Scientist: How does a nanobody grip a helical surface where acidic side chains sit among small and greasy ones? That is the problem posed by this site on HpaR, the homoprotocatechuate degradation operon regulator from the Telluria group.

The target sequence is: MAKKIKYRNLPNLLLKARDNVLAQFRPIISHFGLTEQQWRILRVLSDAGDLEQREISESCLILGPSLTGVLSRMEDMKLIARTRMEEDQRRVTVRMTALGEKVVDAMSPLVTQQYRNVEQAYGPEMMAEIIALMDRFNSADRNTVAQVKLPGPEQLDPEILQLLK

The starting nanobody is: QVQLQESGGGLVQAGGSLRLSCAASGTSSRIYIMGWYRQAPGKEREFVATITRSGNTTYADSVKGRFTISRDNAKNTVYLQMNSLKPEDTAVYYCAVYASPFTTVFELYPYWGQGTQVTVSS

Computed backbone of the complex, before any changes:
């Protein structure tokens, strides 16, 4: 079947690349009873200290509604504690508990060792090039990307318009 | 920890050439990638070129065919030969180095020089 879009599916390629690396750590994360999102939050708190919920959302790329549920679960697991600001109860500060710290401490040497294994398998020069390229890619000004003009309703098939309702 | 000393900038007429160098010192860190970025007034810093330890190079499209990056691994020094210079090449040129204090790339961090001015007059 002829392809309707002649470009490679870049978002999917990047998703597969991310999963390729993440898969190498999944056994460690699962061994400690965590999801990838929960580990991501613990990692950020370990690196940065106590954070507001908005800061975690931005750093971990977890949307606010989803993050509230993830944090609630982690609080039930006794890994974190949330504190509402006395002057603005909509602002929430998140910190690791002593148990959360113990989990990170136990996982850290295993995670470090697995990073070494990944580097050896892919090669240190290739990994350095990926890191440098991702830094460059992530710092690019996305405002320089021109946007296509979207068709108005009169240019769309009525069945498509029905879907949008 | 990584200390970067850039040199070779200056004023040159359009069509002319300059050679930038940047020496990295002050560390036992392993240097994986060396390169150059530039920033023109009122613009964001942009990628120019990089080179790996094995000599693999990458260039921005705007400089391909005119600029050549090279490195001397023994001296931890990167060079940028800039030929056929245009007024739009006018910028502060920054040395960039990706280095790790360990023998692994997963503690790899970018380090930046102070910059050297390149001005191309018409």
């Amino acid at each position: 079947m002829a392809k309707k879009i002649k470009y490679r599916n870049l978002p999917n390629l990047l998703l597969k690349a991310r999963d390729n690396v993440l898969a190498q750590f999944r056994p460690i994360i699962s061994h400690f009873g965590l999801t990838e999102q929960q580990w991501r939050i613990l990692r950020v708190l370990s690196d940065a200290g106590d954070l507001e919920q908005r800061e975690i959302s931005e750093s971990c790329l977890i949307l606010g509604p989803s993050l509230t549920g993830v944090l609630s679960r982690m609080e039930d697991m006794k890994l974190i504690a949330r504190t509402r600001m006395e002057e603005d109860q909509r602002r929430v500060t998140v910190r690791m508990t002593a148990l959360g710290e113990k989990v990170v401490d136990a996982m850290s040497p295993l995670v470090t060792q697995q990073y070494r294994n990944v580097e050896q398998a892919y090669g240190p020069e290739m990994m350095a090039e990926i890191i440098a390229l991702m830094d460059r890619f992530n710092s690019a000004d996305r405002n320089t990307v021109a946007q296509v003009k979207l068709p108005g309703p009169e240019q769309l098939d009525p069945e498509i318009l029905q879907l949008l309702k | 920890q990584v200390q970067l000393q850039e040199s070779g900038g200056g004023l040159v007429q359009a069509g002319g050439s300059l050679r930038l160098s940047c020496a990295a010192s002050g560390t036992s860190s392993r240097i994986y990638i060396m390169g150059w970025y530039r920033q023109a007034p009122g613009k964001e810093r942009e990628f120019v070129a990089t080179i790996t330890r094995s000599g693999n190079t990458t260039y921005a499209d705007s400089v391909k065919g005119r600029f050549t990056i090279s490195r001397d691994n023994a001296k931890n020094t990167v060079y940028l030969q800039m030929n056929s210079l245009k007024p739009e090449d006018t910028a502060v040129y920054y040395c960039a180095v990706y280095a790790s204090p360990f023998t692994t790339v997963f503690e790899l961090y970018p380090y930046w020089g102070q910059g050297t001015q390149v001005t191309v007059s018409s």

Numbering runs sequentially along each chain, with no antibody scheme.

Colleague: All structures and binding changes here are computed, not measured. At the start, the binder's CDR3 lies along the target from Tyr115 to Asp135, CDR1 touches Ala128 and Glu129, and CDR2 hydrogen bonds to Glu125 and Glu129.

Scientist: How would you rate mutating the binder's Thr58 to Glu, in CDR2?

Colleague: Harmful, according to the prediction. Thr58 only grazes the target's Arg136. Glutamate might seem a natural partner for that arginine, but the mutant cannot be placed reliably on the target, perhaps because the surrounding surface is acidic.

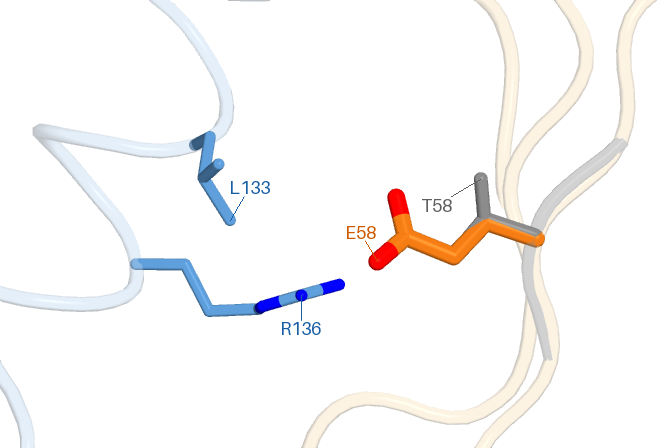
Thr58 to Glu, overlaid on the earlier pose near the target's Leu133 and Arg136, with the old side chain gray, the new one orange and target residues blue. Throughout, dashed lines are the polar contacts of just the one model drawn; the discussion ignores those that don't recur across predictions.

Scientist: Is the Leu108 to Tyr mutant, in CDR3, predicted to bind more strongly?

Colleague: No, it appears to bind more weakly. Leu108 rests against the target's Ala128 and Ile131, and with tyrosine the binding position becomes uncertain. A rigid ring with a polar tip may fit that nonpolar patch poorly.

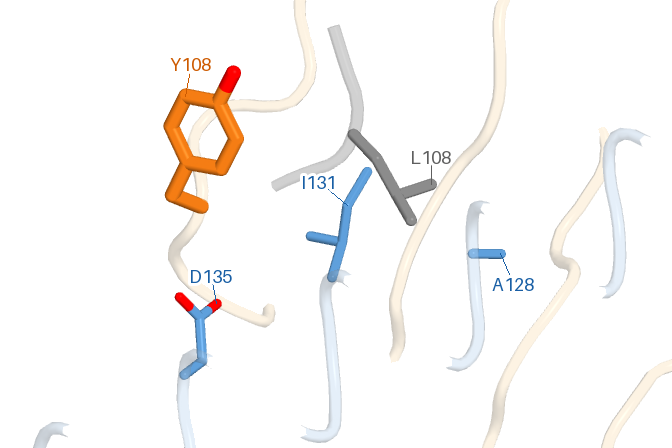
Leu108 to Tyr, overlaid on the earlier pose beside the target's Ala128, Ile131 and Asp135.

Scientist: Would Thr104 to Ile, also in CDR3, gain or lose affinity?

Colleague: It is expected to lose affinity. Thr104 lies against the target's Glu119, while the mutant has no dependable placement. Replacing a hydroxyl with more hydrocarbon probably makes a poor neighbor for a carboxylate.

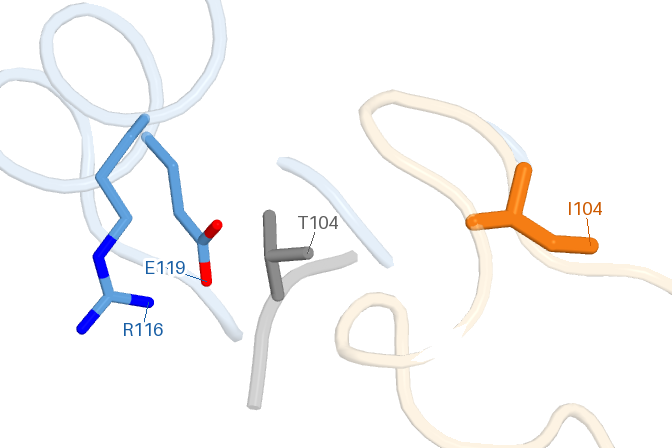
Thr104 to Ile, overlaid on the earlier pose near the target's Arg116 and Glu119.

Scientist: Could Phe106 to Arg, in the same loop, give a tighter hold?

Colleague: No, the modelled hold is looser. Phe106 leans on the target's Tyr115, and with arginine no clear arrangement emerges. This spot seems to prefer a nonpolar ring to a charge, even with the target's Glu119 nearby.

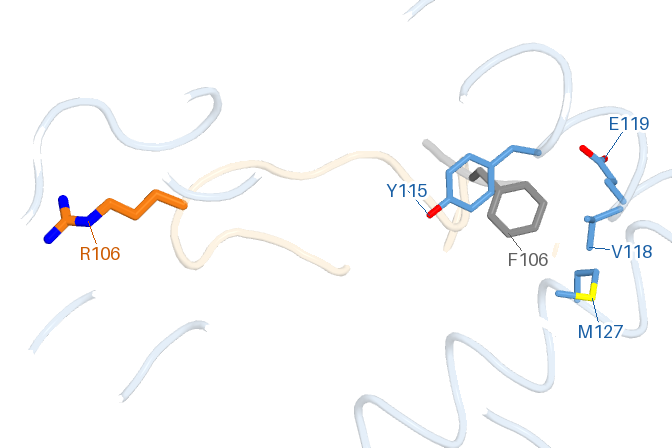
Phe106 to Arg, overlaid on the earlier pose by the target's Tyr115, Val118, Glu119 and Met127.

Scientist: Do Asn56 to Arg and Leu108 to Met together strengthen or weaken the complex?

Colleague: They strengthen the predicted complex greatly. In CDR2, Asn56's hydrogen bond to the target's Glu129 becomes a salt bridge from Arg56. Met108 keeps leucine's contacts with Ala128 and Ile131. The binder's Phe106 also reaches Ile131, while its Val105 leaves the target's Pro124. Charge pairing and methionine's flexibility could each help, but their shares cannot be separated. Both carry forward in the best design so far.

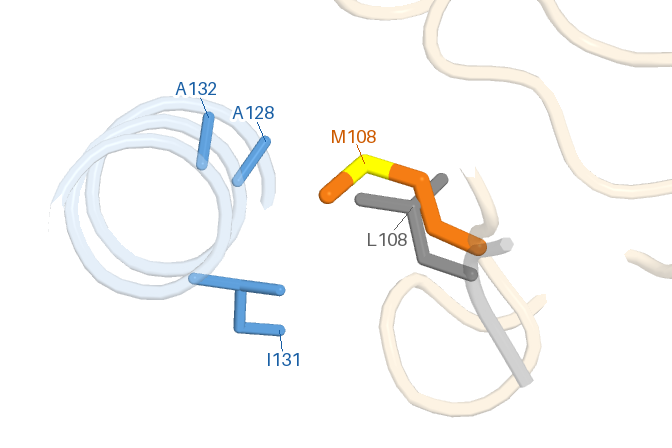
Leu108 to Met, with the target's Ala128, Ile131 and Ala132.

Scientist: What is your rating for Ser28 to Asn, in CDR1?

Colleague: Most likely neutral for predicted binding. Neither side chain makes lasting contact with the target, so there seems little to gain or lose. Ser28 stays.

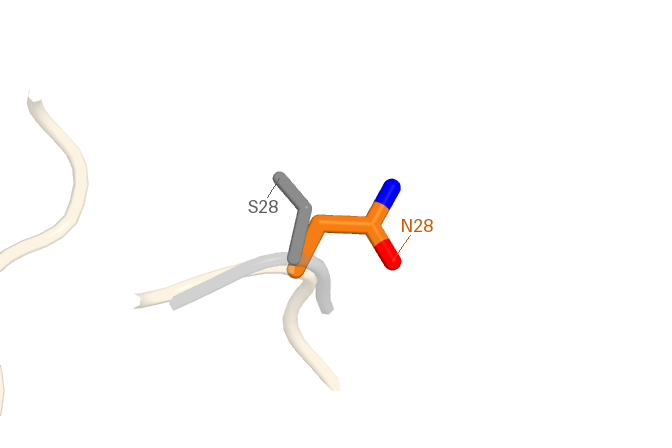
Ser28 to Asn, with no target residue close enough to draw.

Scientist: Is Thr104 to Ser predicted to bind more strongly than the best design so far?

Colleague: Yes, it appears to. Thr104 now hydrogen bonds to the target's Glu119, and serine preserves that bond, while the binder's Val105 regains Pro124. Shedding a methyl group may let the loop settle closer, which also fits the poorer result with bulkier isoleucine. Ser104 is kept.

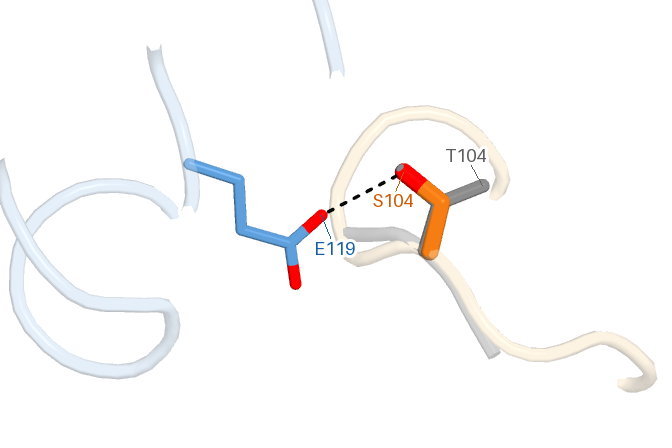
Thr104 to Ser, beside the target's Glu119.

Scientist: On this background, is Thr58 to Glu likely to gain or lose affinity?

Colleague: The prediction is a large loss. Thr58 has no consistent target contact here, yet glutamate again leaves the complex poorly defined. Lost contacts cannot explain that, though repulsion from the acidic surface might.

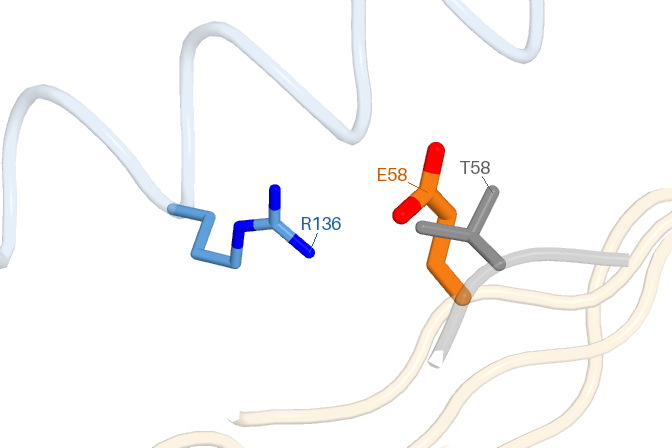
Thr58 to Glu, near the target's Arg136.

Scientist: Could Met108 to Arg tighten the hold?

Colleague: No, the computed hold is much looser. Met108 covers the target's Ala128 and Ile131, whereas the arginine mutant finds no convincing position. Arginine is also long and flexible, but probably pays heavily for bringing a charge onto this greasy patch.

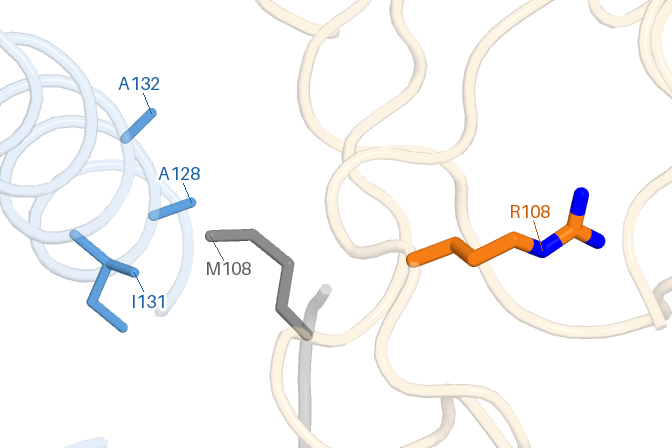
Met108 to Arg, overlaid on the earlier pose by the target's Ala128, Ile131 and Ala132.

Scientist: What do Ile33 to Thr and Phe106 to Tyr together do to the complex?

Colleague: They weaken it sharply in the prediction. Ile33, in CDR1, touches the target's Ala128 and Glu129, and Phe106 by now nestles among Tyr115, Val118, Glu119, Met127 and Ile131. The double mutant cannot be positioned with confidence. Both mutations add polarity at packed positions, so either could be responsible.

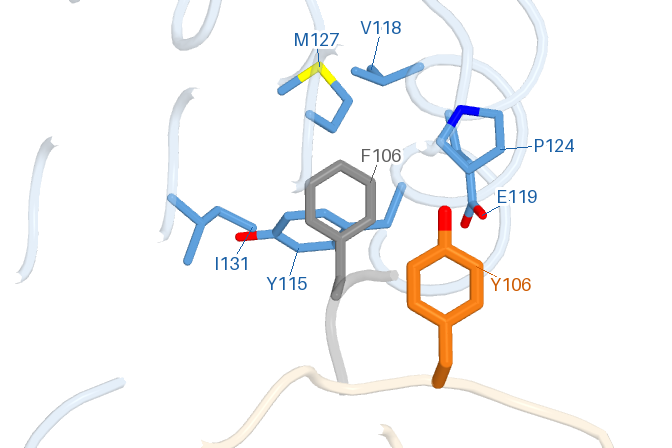
Phe106 to Tyr, overlaid on the earlier pose among the target's Tyr115, Val118, Glu119, Pro124, Met127 and Ile131.

Scientist: Then how does Phe106 to Tyr rate alone?

Colleague: Very harmful, as modelled. Tyrosine hydrogen bonds to the backbone of the target's Tyr115 and Glu119 and still touches Met127, but loses Val118 and Ile131. The binder's Val105 picks up Ile131 but leaves Pro124, and Ser104 loses its bond to Glu119. Accommodating the hydroxyl seems to shift the loop, costing more than the new bonds return. This mutation suffices for a large drop, so the effect of Ile33 to Thr remains unknown.

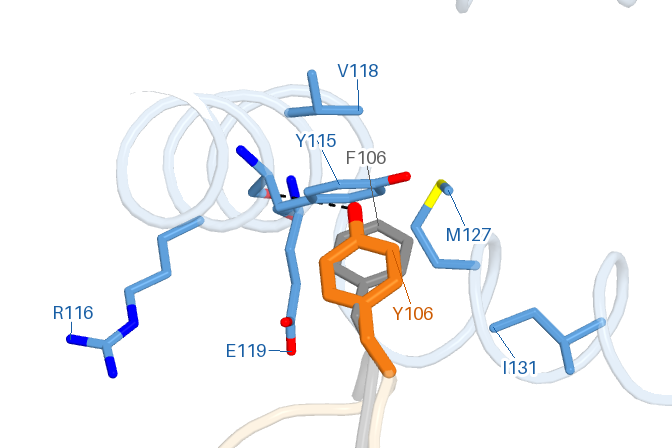
Phe106 to Tyr, among the target's Tyr115, Arg116, Val118, Glu119, Met127 and Ile131.

Scientist: Is the Phe102 to Gly mutant, in CDR3, expected to bind more strongly?

Colleague: Yes, predicted binding is stronger. Neither residue touches the target consistently, so the contacts offer no explanation. Glycine might let the loop bend more comfortably, but that is conjecture. Gly102 joins the best design so far.

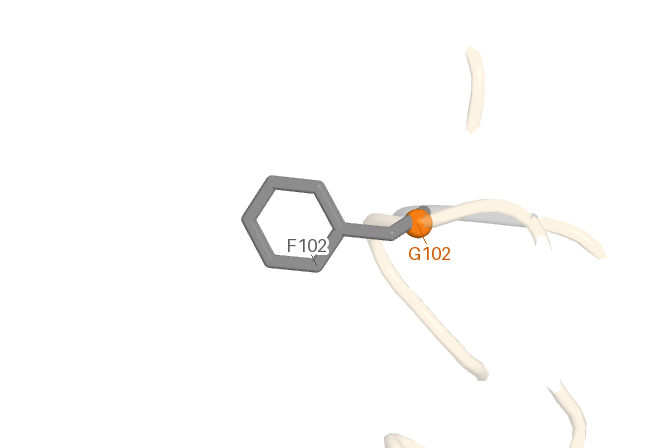
Phe102 to Gly, with no target residue near enough to show.

Scientist: Would neighboring CDR3 residue Val105 gain or lose affinity as Ala?

Colleague: Val105 to Ala is expected to lose affinity. Alanine retains the backbone hydrogen bond to the target's Glu119 and the contacts with Pro124 and Ala128, but no longer presses against Glu119 or Met127. The binder's framework residue Glu44 also comes against the target's Asp141, a like charge. Valine's branches apparently fill space that alanine leaves empty.

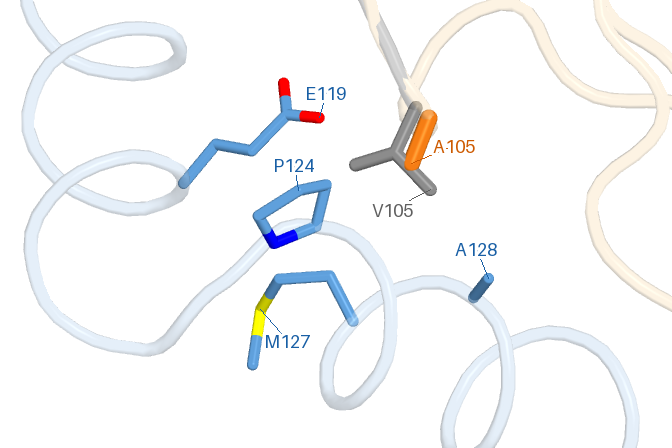
Val105 to Ala, with the target's Glu119, Pro124, Met127 and Ala128.

Scientist: Could Tyr32 to Glu, in CDR1, make the hold tighter?

Colleague: No, it is predicted to loosen. Both side chains touch the target's Ala128, but the binder's Val105 loses Met127. The ring may help support CDR3, and another negative charge is probably unwelcome near the target's glutamates.

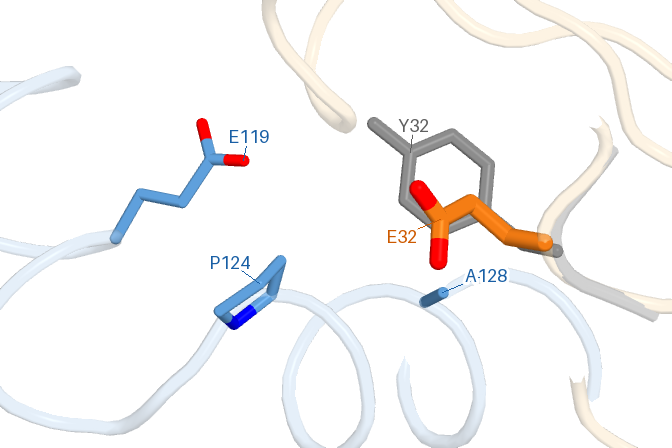
Tyr32 to Glu, near the target's Glu119, Pro124 and Ala128.

Scientist: Does pairing Thr52 to Ile with Tyr98 to Arg strengthen or weaken the complex?

Colleague: It weakens the modelled complex. In CDR2, Ile52 still lies against the target's Glu125 and Glu129 but lacks threonine's hydrogen bond to Glu125. In CDR3, Arg98 keeps contact with Ala132 and turns tyrosine's hydrogen bond to Asp135 into a salt bridge. The binder's framework Phe47 loses the target's Arg136. Neither mutation can be blamed individually, but a new salt bridge does not guarantee a better prediction.

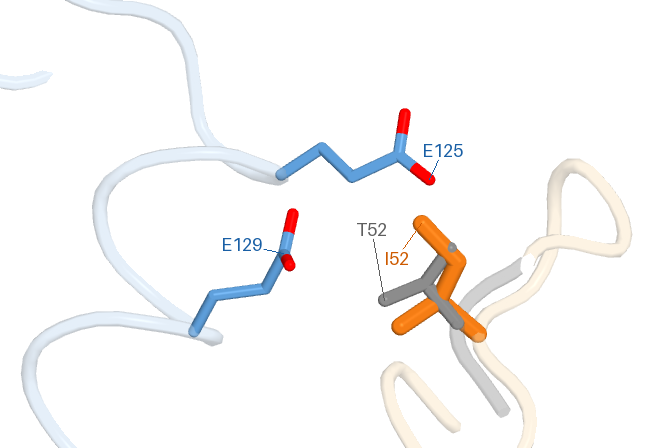
Thr52 to Ile, beside the target's Glu125 and Glu129.

Scientist: How would you rate Phe106 to Leu?

Colleague: Strongly harmful in the prediction. Leucine keeps only the target's Tyr115, giving up Val118, Glu119, Met127 and Ile131, and the binder's Glu44 again meets Asp141. Being nonpolar seems insufficient without the ring's reach and flat shape.

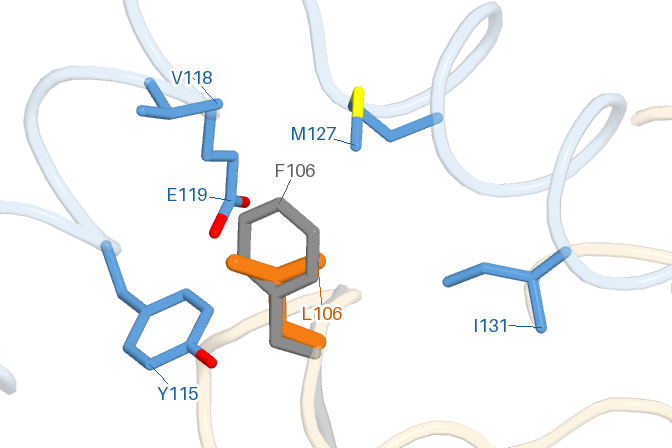
Phe106 to Leu, with the target's Tyr115, Val118, Glu119, Met127 and Ile131.

Scientist: Is Thr52 to Asn predicted to bind more strongly?

Colleague: No, it appears to bind far more weakly. Threonine's hydrogen bond to the target's Glu125 and its packing against Glu125 and Glu129 disappear. The nanobody adopts a different pose, with Asn52 against the target's Ala48 and Gly49. The original site may need a short hydroxyl-bearing side chain, which neither asparagine nor isoleucine supplies.

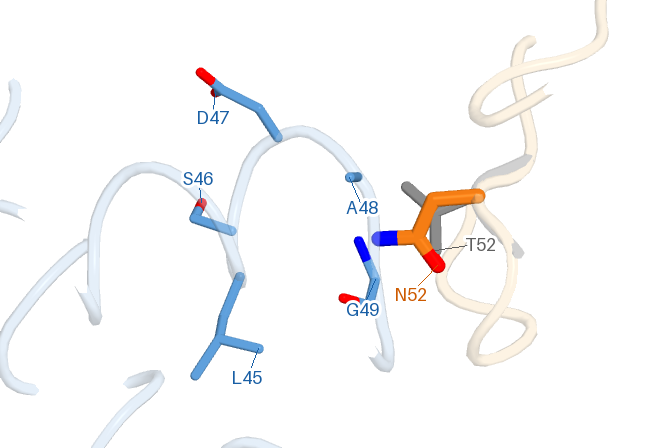
Thr52 to Asn, with the old binder overlaid on the new pose near the target's Leu45, Ser46, Asp47, Ala48 and Gly49.

Scientist: Which design comes out best overall?

Colleague: The one carrying Asn56 to Arg, Phe102 to Gly, Thr104 to Ser and Leu108 to Met. Its predicted binding is far better than the starting design's, and its interface is modelled with confidence.

Its sequence is: QVQLQESGGGLVQAGGSLRLSCAASGTSSRIYIMGWYRQAPGKEREFVATITRSGRTTYADSVKGRFTISRDNAKNTVYLQMNSLKPEDTAVYYCAVYASPGTSVFEMYPYWGQGTQVTVSS

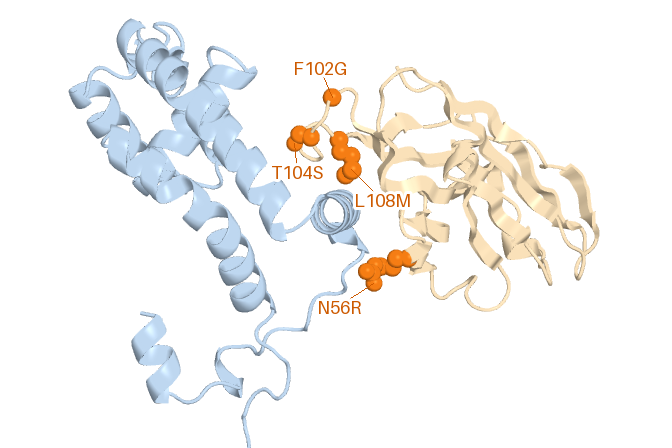
The whole final complex, with the target pale blue, the binder pale orange and the side chains that differ from the start as orange spheres.

Scientist: So what does this target want from a binder?

Colleague: The predictions favor a closely fitted nonpolar CDR3 with polar partners for the surrounding acids. The binder's Phe106 fills the space between the target's Tyr115, Val118, Met127 and Ile131, Val105 reaches Pro124 and Met127, and flexible Met108 covers Ala128 and Ile131. Tyr32 and Ile33 add packing at Ala128.

Around that core, they favor small hydroxyl side chains, with the binder's Ser104 facing Glu119 and Thr52 facing Glu125. Ser54 also bonds to Glu125, Tyr98 to Asp135 and Arg56 to Glu129, although Arg56 is only seen alongside Met108. Glycine is preferred to phenylalanine at binder position 102, despite making no steady contact.

On the binder, the predictions argue against glutamate at 32 or 58, arginine or tyrosine at 106 or 108, smaller side chains at 105 or 106, isoleucine at 104 and asparagine at 52. An added hydrogen bond or salt bridge seems worthwhile only if the surrounding fit survives.